Q: The target is a DUF1064 domain-containing protein from a Chloroflexota bacterium.

Target sequence: MNTRNRFDRTDSLERGARAQKKFIRAAYARGWRVAGPIHRQDMDEHWDVRIEKGAEKFRVDIKAMKRIARADERAQDEWVWVELHGVRAHDRGWLLDGKAELIAFETQNSFLLVPRANLAARISDWVDSQTIVDSPERAQYKVYQRAGRVDKIALIETQRLKEIQWAEWNTEAS

Starting minibinder: SEFGEGIDEELAMEMFQLGMDAVYMNSEEAMERLVELVSEGDPDFLQAYLNFLKEREESEVFRELAEAFEKALEEASQ

The two are predicted to dock like this:
Amino acid sequence: MNTRNRFDRTDSLERGARAQKKFIRAAYARGWRVAGPIHRQDMDEHWDVRIEKGAEKFRVDIKAMKRIARADERAQDEWVWVELHGVRAHDRGWLLDGKAELIAFETQNSFLLVPRANLAARISDWVDSQTIVDSPERAQYKVYQRAGRVDKIALIETQRLKEIQWAEWNTEAS
Amino acid sequence: SEFGEGIDEELAMEMFQLGMDAVYMNSEEAMERLVELVSEGDPDFLQAYLNFLKEREESEVFRELAEAFEKALEEASQ
Repeated sequence: MNTRNRFDRTDSLERGARAQKKFIRAAYARGWRVAGPIHRQDMDEHWDVRIEKGAEKFRVDIKAMKRIARADERAQDEWVWVELHGVRAHDRGWLLDGKAELIAFETQNSFLLVPRANLAARISDWVDSQTIVDSPERAQYKVYQRAGRVDKIALIETQRLKEIQWAEWNTEAS
Repeated sequence: SEFGEGIDEELAMEMFQLGMDAVYMNSEEAMERLVELVSEGDPDFLQAYLNFLKEREESEVFRELAEAFEKALEEASQ
């Protein structure tokens, strides 16, 4: 079989782009101005958009709903993946090294806007960092790390995010 | 990946994000930057990127990004 191209990973990229479009519309509906990052520095800072309303300014990292395992047919909104270390050796990922003030986690009908610093402060209480698992289905509050990879991720329940969220923005028309 | 180079992947992601900004935030600055990248870009790479988007036009997002990229190609050709 042929070589694989980064462009051929459409499912993940499309889900992220759709979530970003939905978030931008939700922000506009609530009177926020929205501007995006244009330069390469934004990829290293782990944020997608800047929103502004009055004196409030936030950089936002937008997280689409994801599958738990690649074999699953559907993305879901009961669990979120949290990155404890990114894919590059010098980067601990969007949670620990990112510059976003807010992470916007997509659910079926909303975004949960969570202060990144608050989540970072809580993650060590929630995730058992001493238990490393080798399958995504076992990553609930544990560290999933594939062999030979530096990235470390864990599943936490979306319900935990509601304990520390700044706001919840409904994305459906009423 | 046999095609995956960090430089090419970084440029593709930059163009993708600029497209998102241009289309969904109506960013003139993002469109101008996209035109600049296109005018400096390797034609084979630019065609591959356009093909990537157009092959996935069943997605509204990819269709709209392809339209923005075609606009940037046209403007860069002046």

A: All structures and binding changes here are computed, and none is confirmed by measurement.

Q: Changing Phe3 to Tyr, in the binder's opening loop, would impair recognition of the target. True?

A: True, recognition is predicted to suffer badly. Phe3 has no steady contact, whereas Tyr3 rests against target Leu13. However, binder Arg56 and Phe62 both lose hold of target Thr10, which may outweigh that gain.

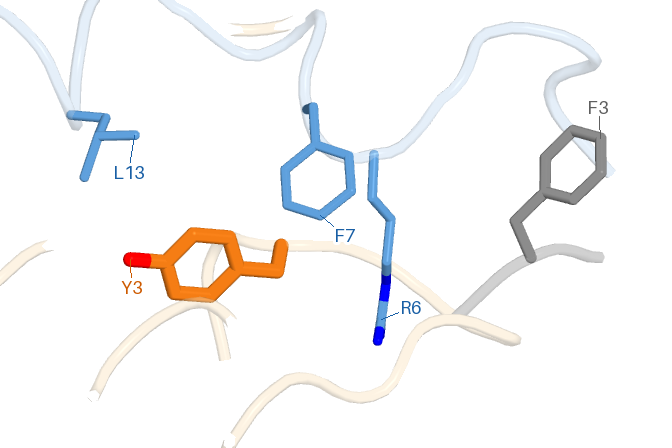
Phe3 to Tyr near target Arg6, Phe7 and Leu13, with the old side chain gray, the new one orange and target residues blue. Dashes in these pictures mark polar contacts in a single prediction; a bond that most other predictions lack is treated as absent in the text.

Q: What happens to binding with Val61 to Ala, in the fourth helix?

A: Predicted binding drops sharply. Val61 packs against target Arg18, and the variant has no reliable placement. Alanine may be too short to support that arginine's hydrocarbon stem.

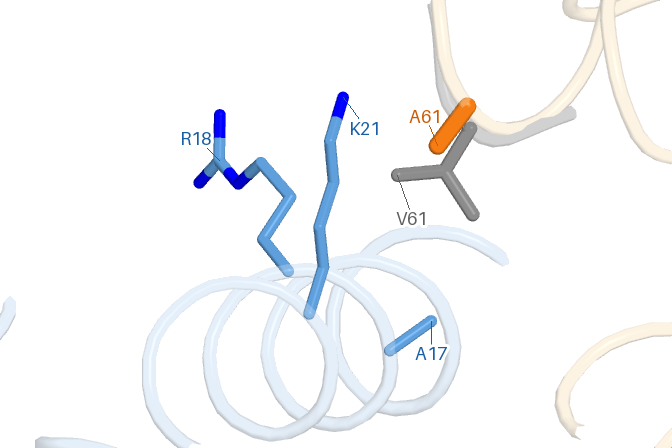
Val61 to Ala, with target Ala17, Arg18 and Lys21.

Q: Does binding rise after Phe3 to Leu?

A: No, it is predicted to fall steeply. Leucine keeps the position hydrophobic but removes the ring, and the binding mode becomes uncertain. Since Phe3 has no steady target contact, the contacts don't explain this.

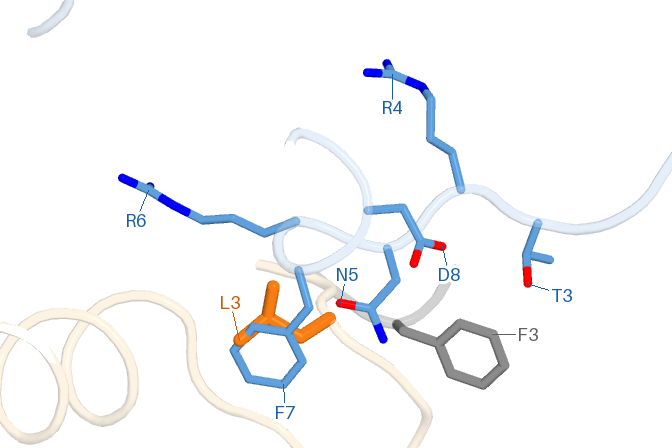
Phe3 to Leu beside target residues Thr3 through Asp8.

Q: Gain, loss or no change from Phe3 to Met?

A: A large predicted loss. Flexible methionine also leaves the complex poorly defined. Phenylalanine may help shape the loop, though that is only an inference.

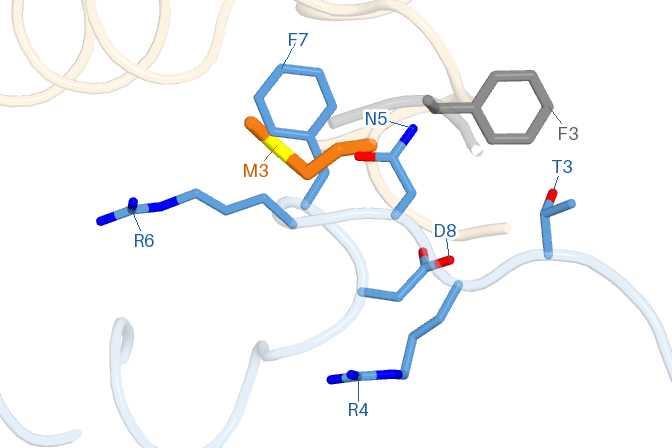
Phe3 to Met beside target residues Thr3 through Asp8.

Q: Met20 to Ile, in the first helix, would impair recognition. True?

A: True, the predicted impairment is severe. Met20 lies against target Ala17 and Gln20, while the variant finds no dependable pose. A stiffer, branched side chain may fit poorly in these surroundings.

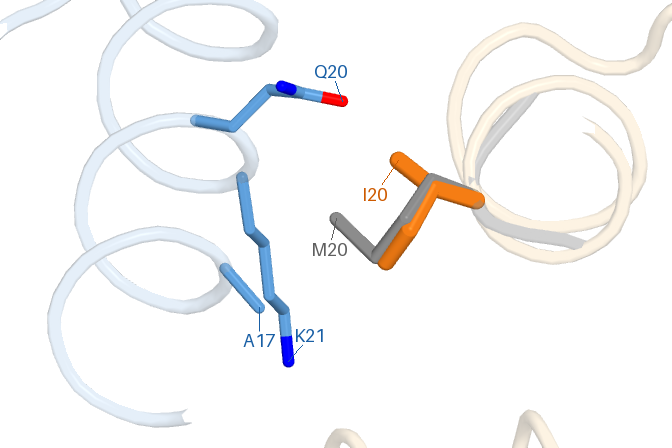
Met20 to Ile, with target Ala17, Gln20 and Lys21.

Q: Suppose Ala30, in the second helix, becomes Ser. What happens to binding?

A: It decreases greatly in the prediction. Ala30 only grazes target Ile38, and with serine the docking is uncertain. Serine is more polar and less suited to helices, but so faint a contact explains little.

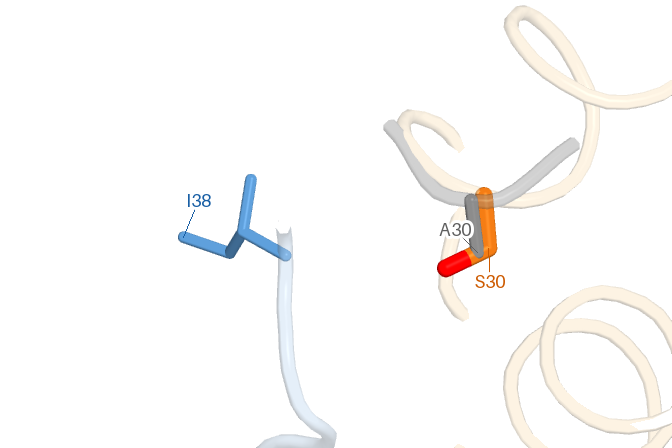
Ala30 to Ser, with target Ile38.

Q: Determine whether binding rises after Ser1 to Gln, at the binder's N-terminus.

A: No, computed binding falls a long way. Ser1 just brushes target Asn5, and the longer glutamine gives no trustworthy pose. The contacts offer no clear cause.

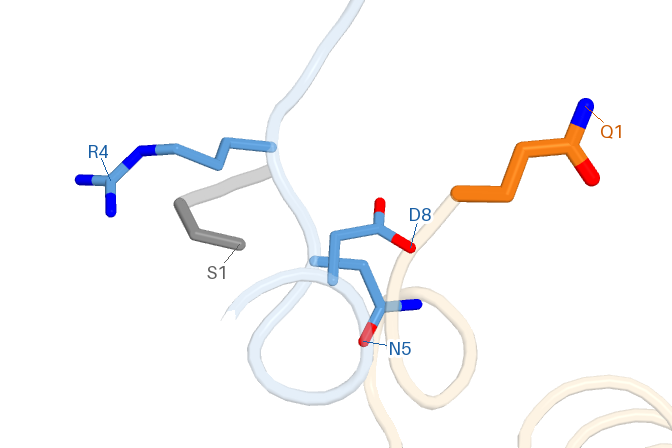
Ser1 to Gln, with target Arg4, Asn5 and Asp8.

Q: Gain, loss or no change from Met20 to Thr?

A: A heavy predicted loss, with no convincing bound arrangement. Threonine is shorter and more polar than methionine, so it may cover target Ala17 and Gln20 less well.

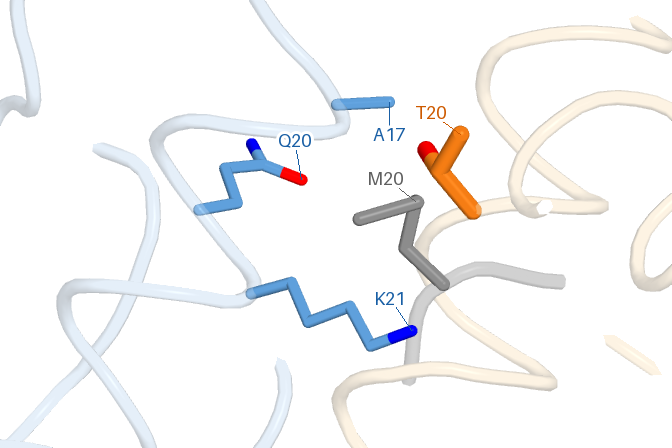
Met20 to Thr, with target Ala17, Gln20 and Lys21.

Q: Ser59 to Thr, in the loop before the fourth helix, would impair recognition. True?

A: True, and the predicted damage is large. Ser59 nestles against target Glu14 and hydrogen-bonds to it. Thr59 keeps a hydroxyl but merely skims target Arg18, perhaps because its extra methyl doesn't fit. The binder shifts, its Met20 leaves target Gln20, and its Arg56 and Phe62 leave target Thr10.

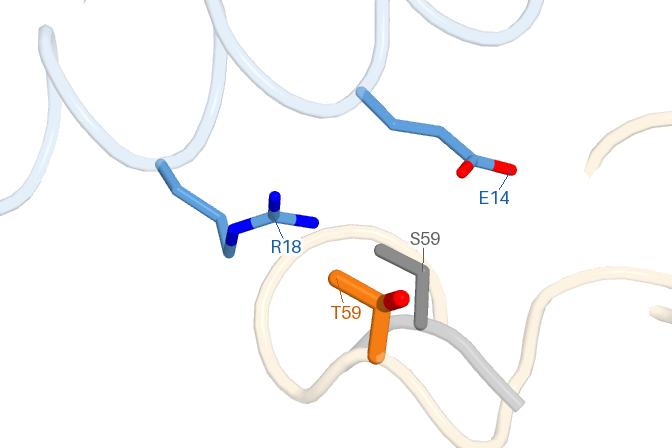
Ser59 to Thr, with target Glu14 and Arg18.

Q: What happens to binding if Met25, in the first helix, becomes Ser?

A: Predicted binding decreases. Met25 lies on a largely nonpolar target patch of Ile24, Val34, Ala35, Gly36 and Val49. Ser25 hardly reaches target Tyr28, and the binder docks differently. A polar hydroxyl may suit this patch poorly.

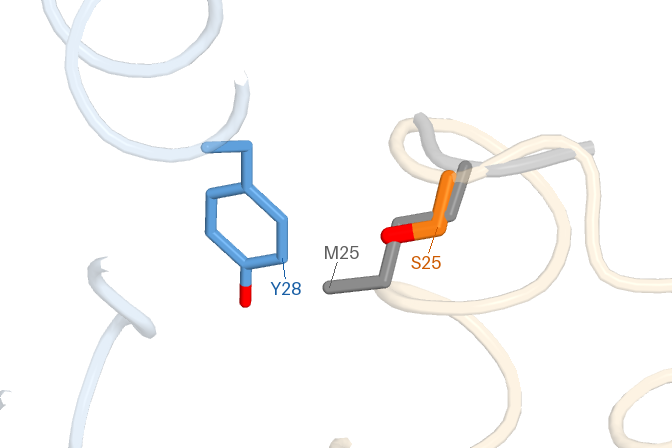
Met25 to Ser, with target Tyr28.

Q: Does binding rise after Met13 to Lys, also in the first helix?

A: No, it is expected to fall sharply. Met13 packs against target Leu13, whereas Lys13 has no lasting contact and the binder adopts another pose. Burying a charge against leucine is probably costly.

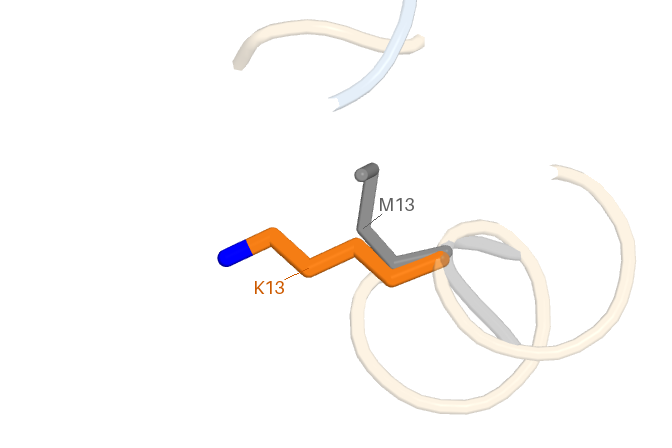
Lys replacing Met13 on the binder.

Q: Gain, loss or no change from Phe52 to Ile, in the third helix?

A: A large computed loss. Phe52 sits against target Phe7 and Leu13, but Ile52 meets target Ile38 in a shifted pose, and binder Arg56 loses its hydrogen bond to target Thr10. The broad ring seems to help seat the binder. The starting sequence remains the working design.

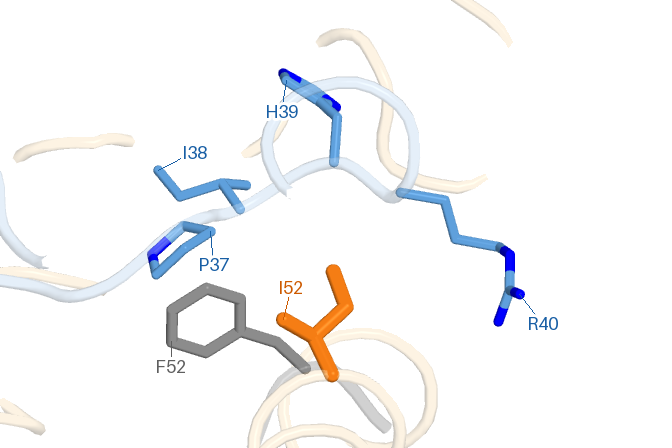
Phe52 to Ile, with target Pro37, Ile38, His39 and Arg40.

Q: Asp21 to Leu, in the first helix, would impair recognition. True?

A: Not true; recognition is predicted to improve. Asp21 scarcely meets target Gln20, Gly36 and Pro37, while Leu21 packs onto Gly36 and Pro37. This stretch of target loop probably prefers a hydrocarbon to a charge. Binder Glu14, Gln17 and Leu18 also gain contact with target Met43, although binder Phe62 leaves target Thr10. This variant becomes the working design.

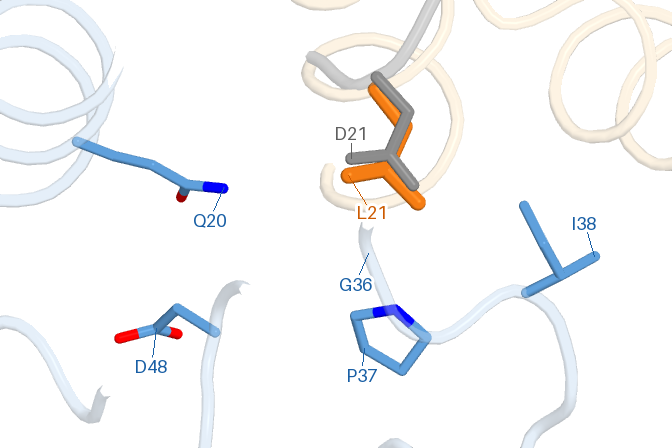
Asp21 to Leu, with target Gln20, Gly36, Pro37, Ile38 and Asp48.

Q: With Leu21 in place, what does Met20 to Ile do to binding?

A: Predicted binding increases. Ile20 touches target Ala17 and Gln20, as methionine does. Binder Gln17 gains a hydrogen bond to target Gln20, and binder Phe62 returns to target Thr10. The same substitution fares badly beside Asp21, so Leu21 may seat the helix in a way that accommodates isoleucine. Ile20 joins the working design.

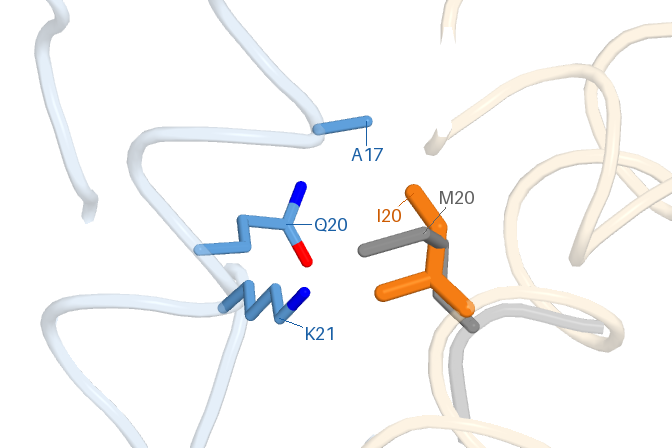
Met20 to Ile, with target Ala17, Gln20 and Lys21.

Q: Determine whether binding rises after Ser59 to Asp.

A: No, the prediction is a steep fall. Asp59 trades serine's hydrogen bond to target Glu14 for a salt bridge with target Arg18, and the pose shifts. Binder Glu10, Met13 and Gln17 find new contacts, but Glu10 loses its salt bridge to target Arg40, and binder Glu14 and Gln17 leave target Met43. As with threonine, losing serine's fit against target Glu14 seems costly, and here like charges may also repel.

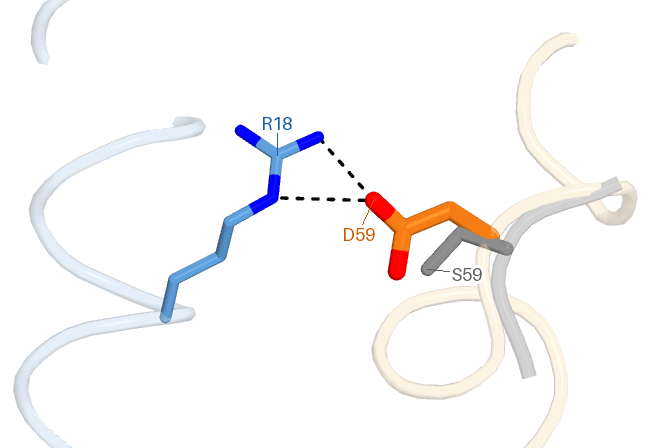
Ser59 to Asp, with target Arg18.

Q: Gain, loss or no change from Met25 to Ala?

A: A predicted gain. Ala25 gives up methionine's contacts with target Ile24, Ala35 and Val49, but keeps Val34 and makes a backbone hydrogen bond to target Tyr28. Binder Gln17 also hydrogen-bonds to the backbone of target Asp48. A small nonpolar group may let the helix settle closer. The serine variant lacks Ile20 and Leu21, so polarity may not be the whole difference. Ala25 enters the working design.

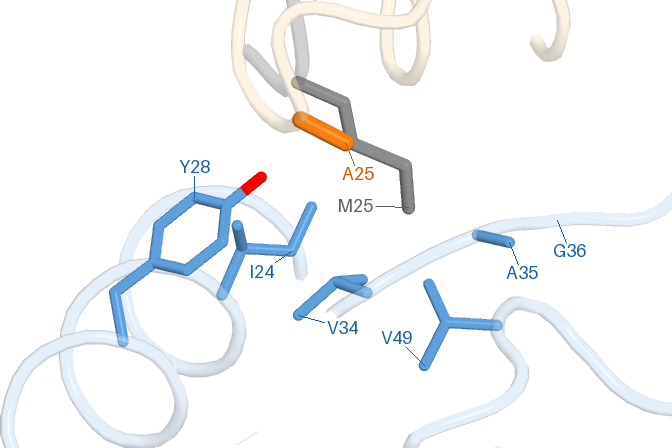
Met25 to Ala, with target Ile24, Tyr28, Val34, Ala35, Gly36 and Val49.

Q: Ser1 to Glu would impair recognition. True?

A: Not true; predicted recognition stays about level. Neither residue holds a steady target contact, so the charge has no evident partner. Binder Phe62 picks up target Leu13, while binder Glu2 loses target Arg9. The working design keeps Ser1.

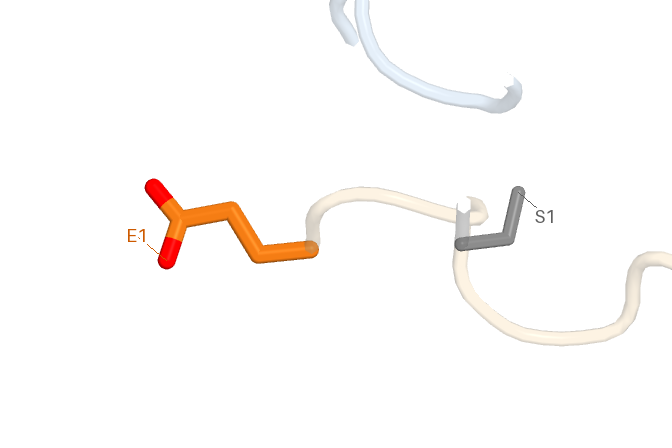
Glu replacing Ser1 on the binder.

Q: Which design is best overall?

A: The one combining Asp21 to Leu, Met20 to Ile and Met25 to Ala. It is predicted to bind far better than the start, with a confidently modelled interface.

Final sequence: SEFGEGIDEELAMEMFQLGILAVYANSEEAMERLVELVSEGDPDFLQAYLNFLKEREESEVFRELAEAFEKALEEASQ

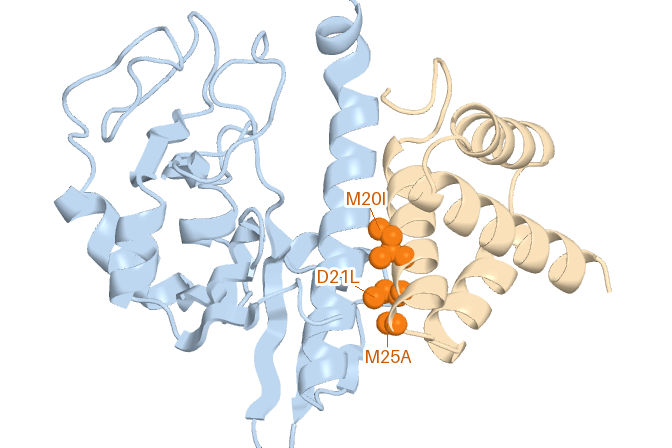
The final complex, with the target pale blue, the binder pale orange and the substituted side chains as orange spheres.

Q: What does this target want from a binder?

A: The predictions favor a largely nonpolar face on the first helix: Met13 and Phe16 against target Leu13, Leu18 against target Ile38 and Met43, Leu21 on target Gly36 and Pro37, and a small Ala25 by target Val34 and Tyr28. Ile20 suits target Ala17 and Gln20, but is favored only once Leu21 is present. Further along, the binder does best with aromatic Phe52 on target Leu13, Val61 on target Arg18, and a compact hydrogen-bond donor, Ser59, at target Glu14.

Polar contacts complete the modelled interface, though no variant tests them directly. Binder Gln17 hydrogen-bonds to target Gln20 and Asp48, binder Glu10 and Glu14 pair with target Arg40, and binder Glu60 and Glu64 pair with target Lys21.

The predictions disfavor charge at binder positions 13, 21 and 59, extra bulk at 59, and smaller side chains at 52 and 61. In the starting design they also disfavor Thr20, Ser25, Ser30, Gln1 and every tested replacement of Phe3. A new contact counts for little when the binder must shift and give up established ones to make it.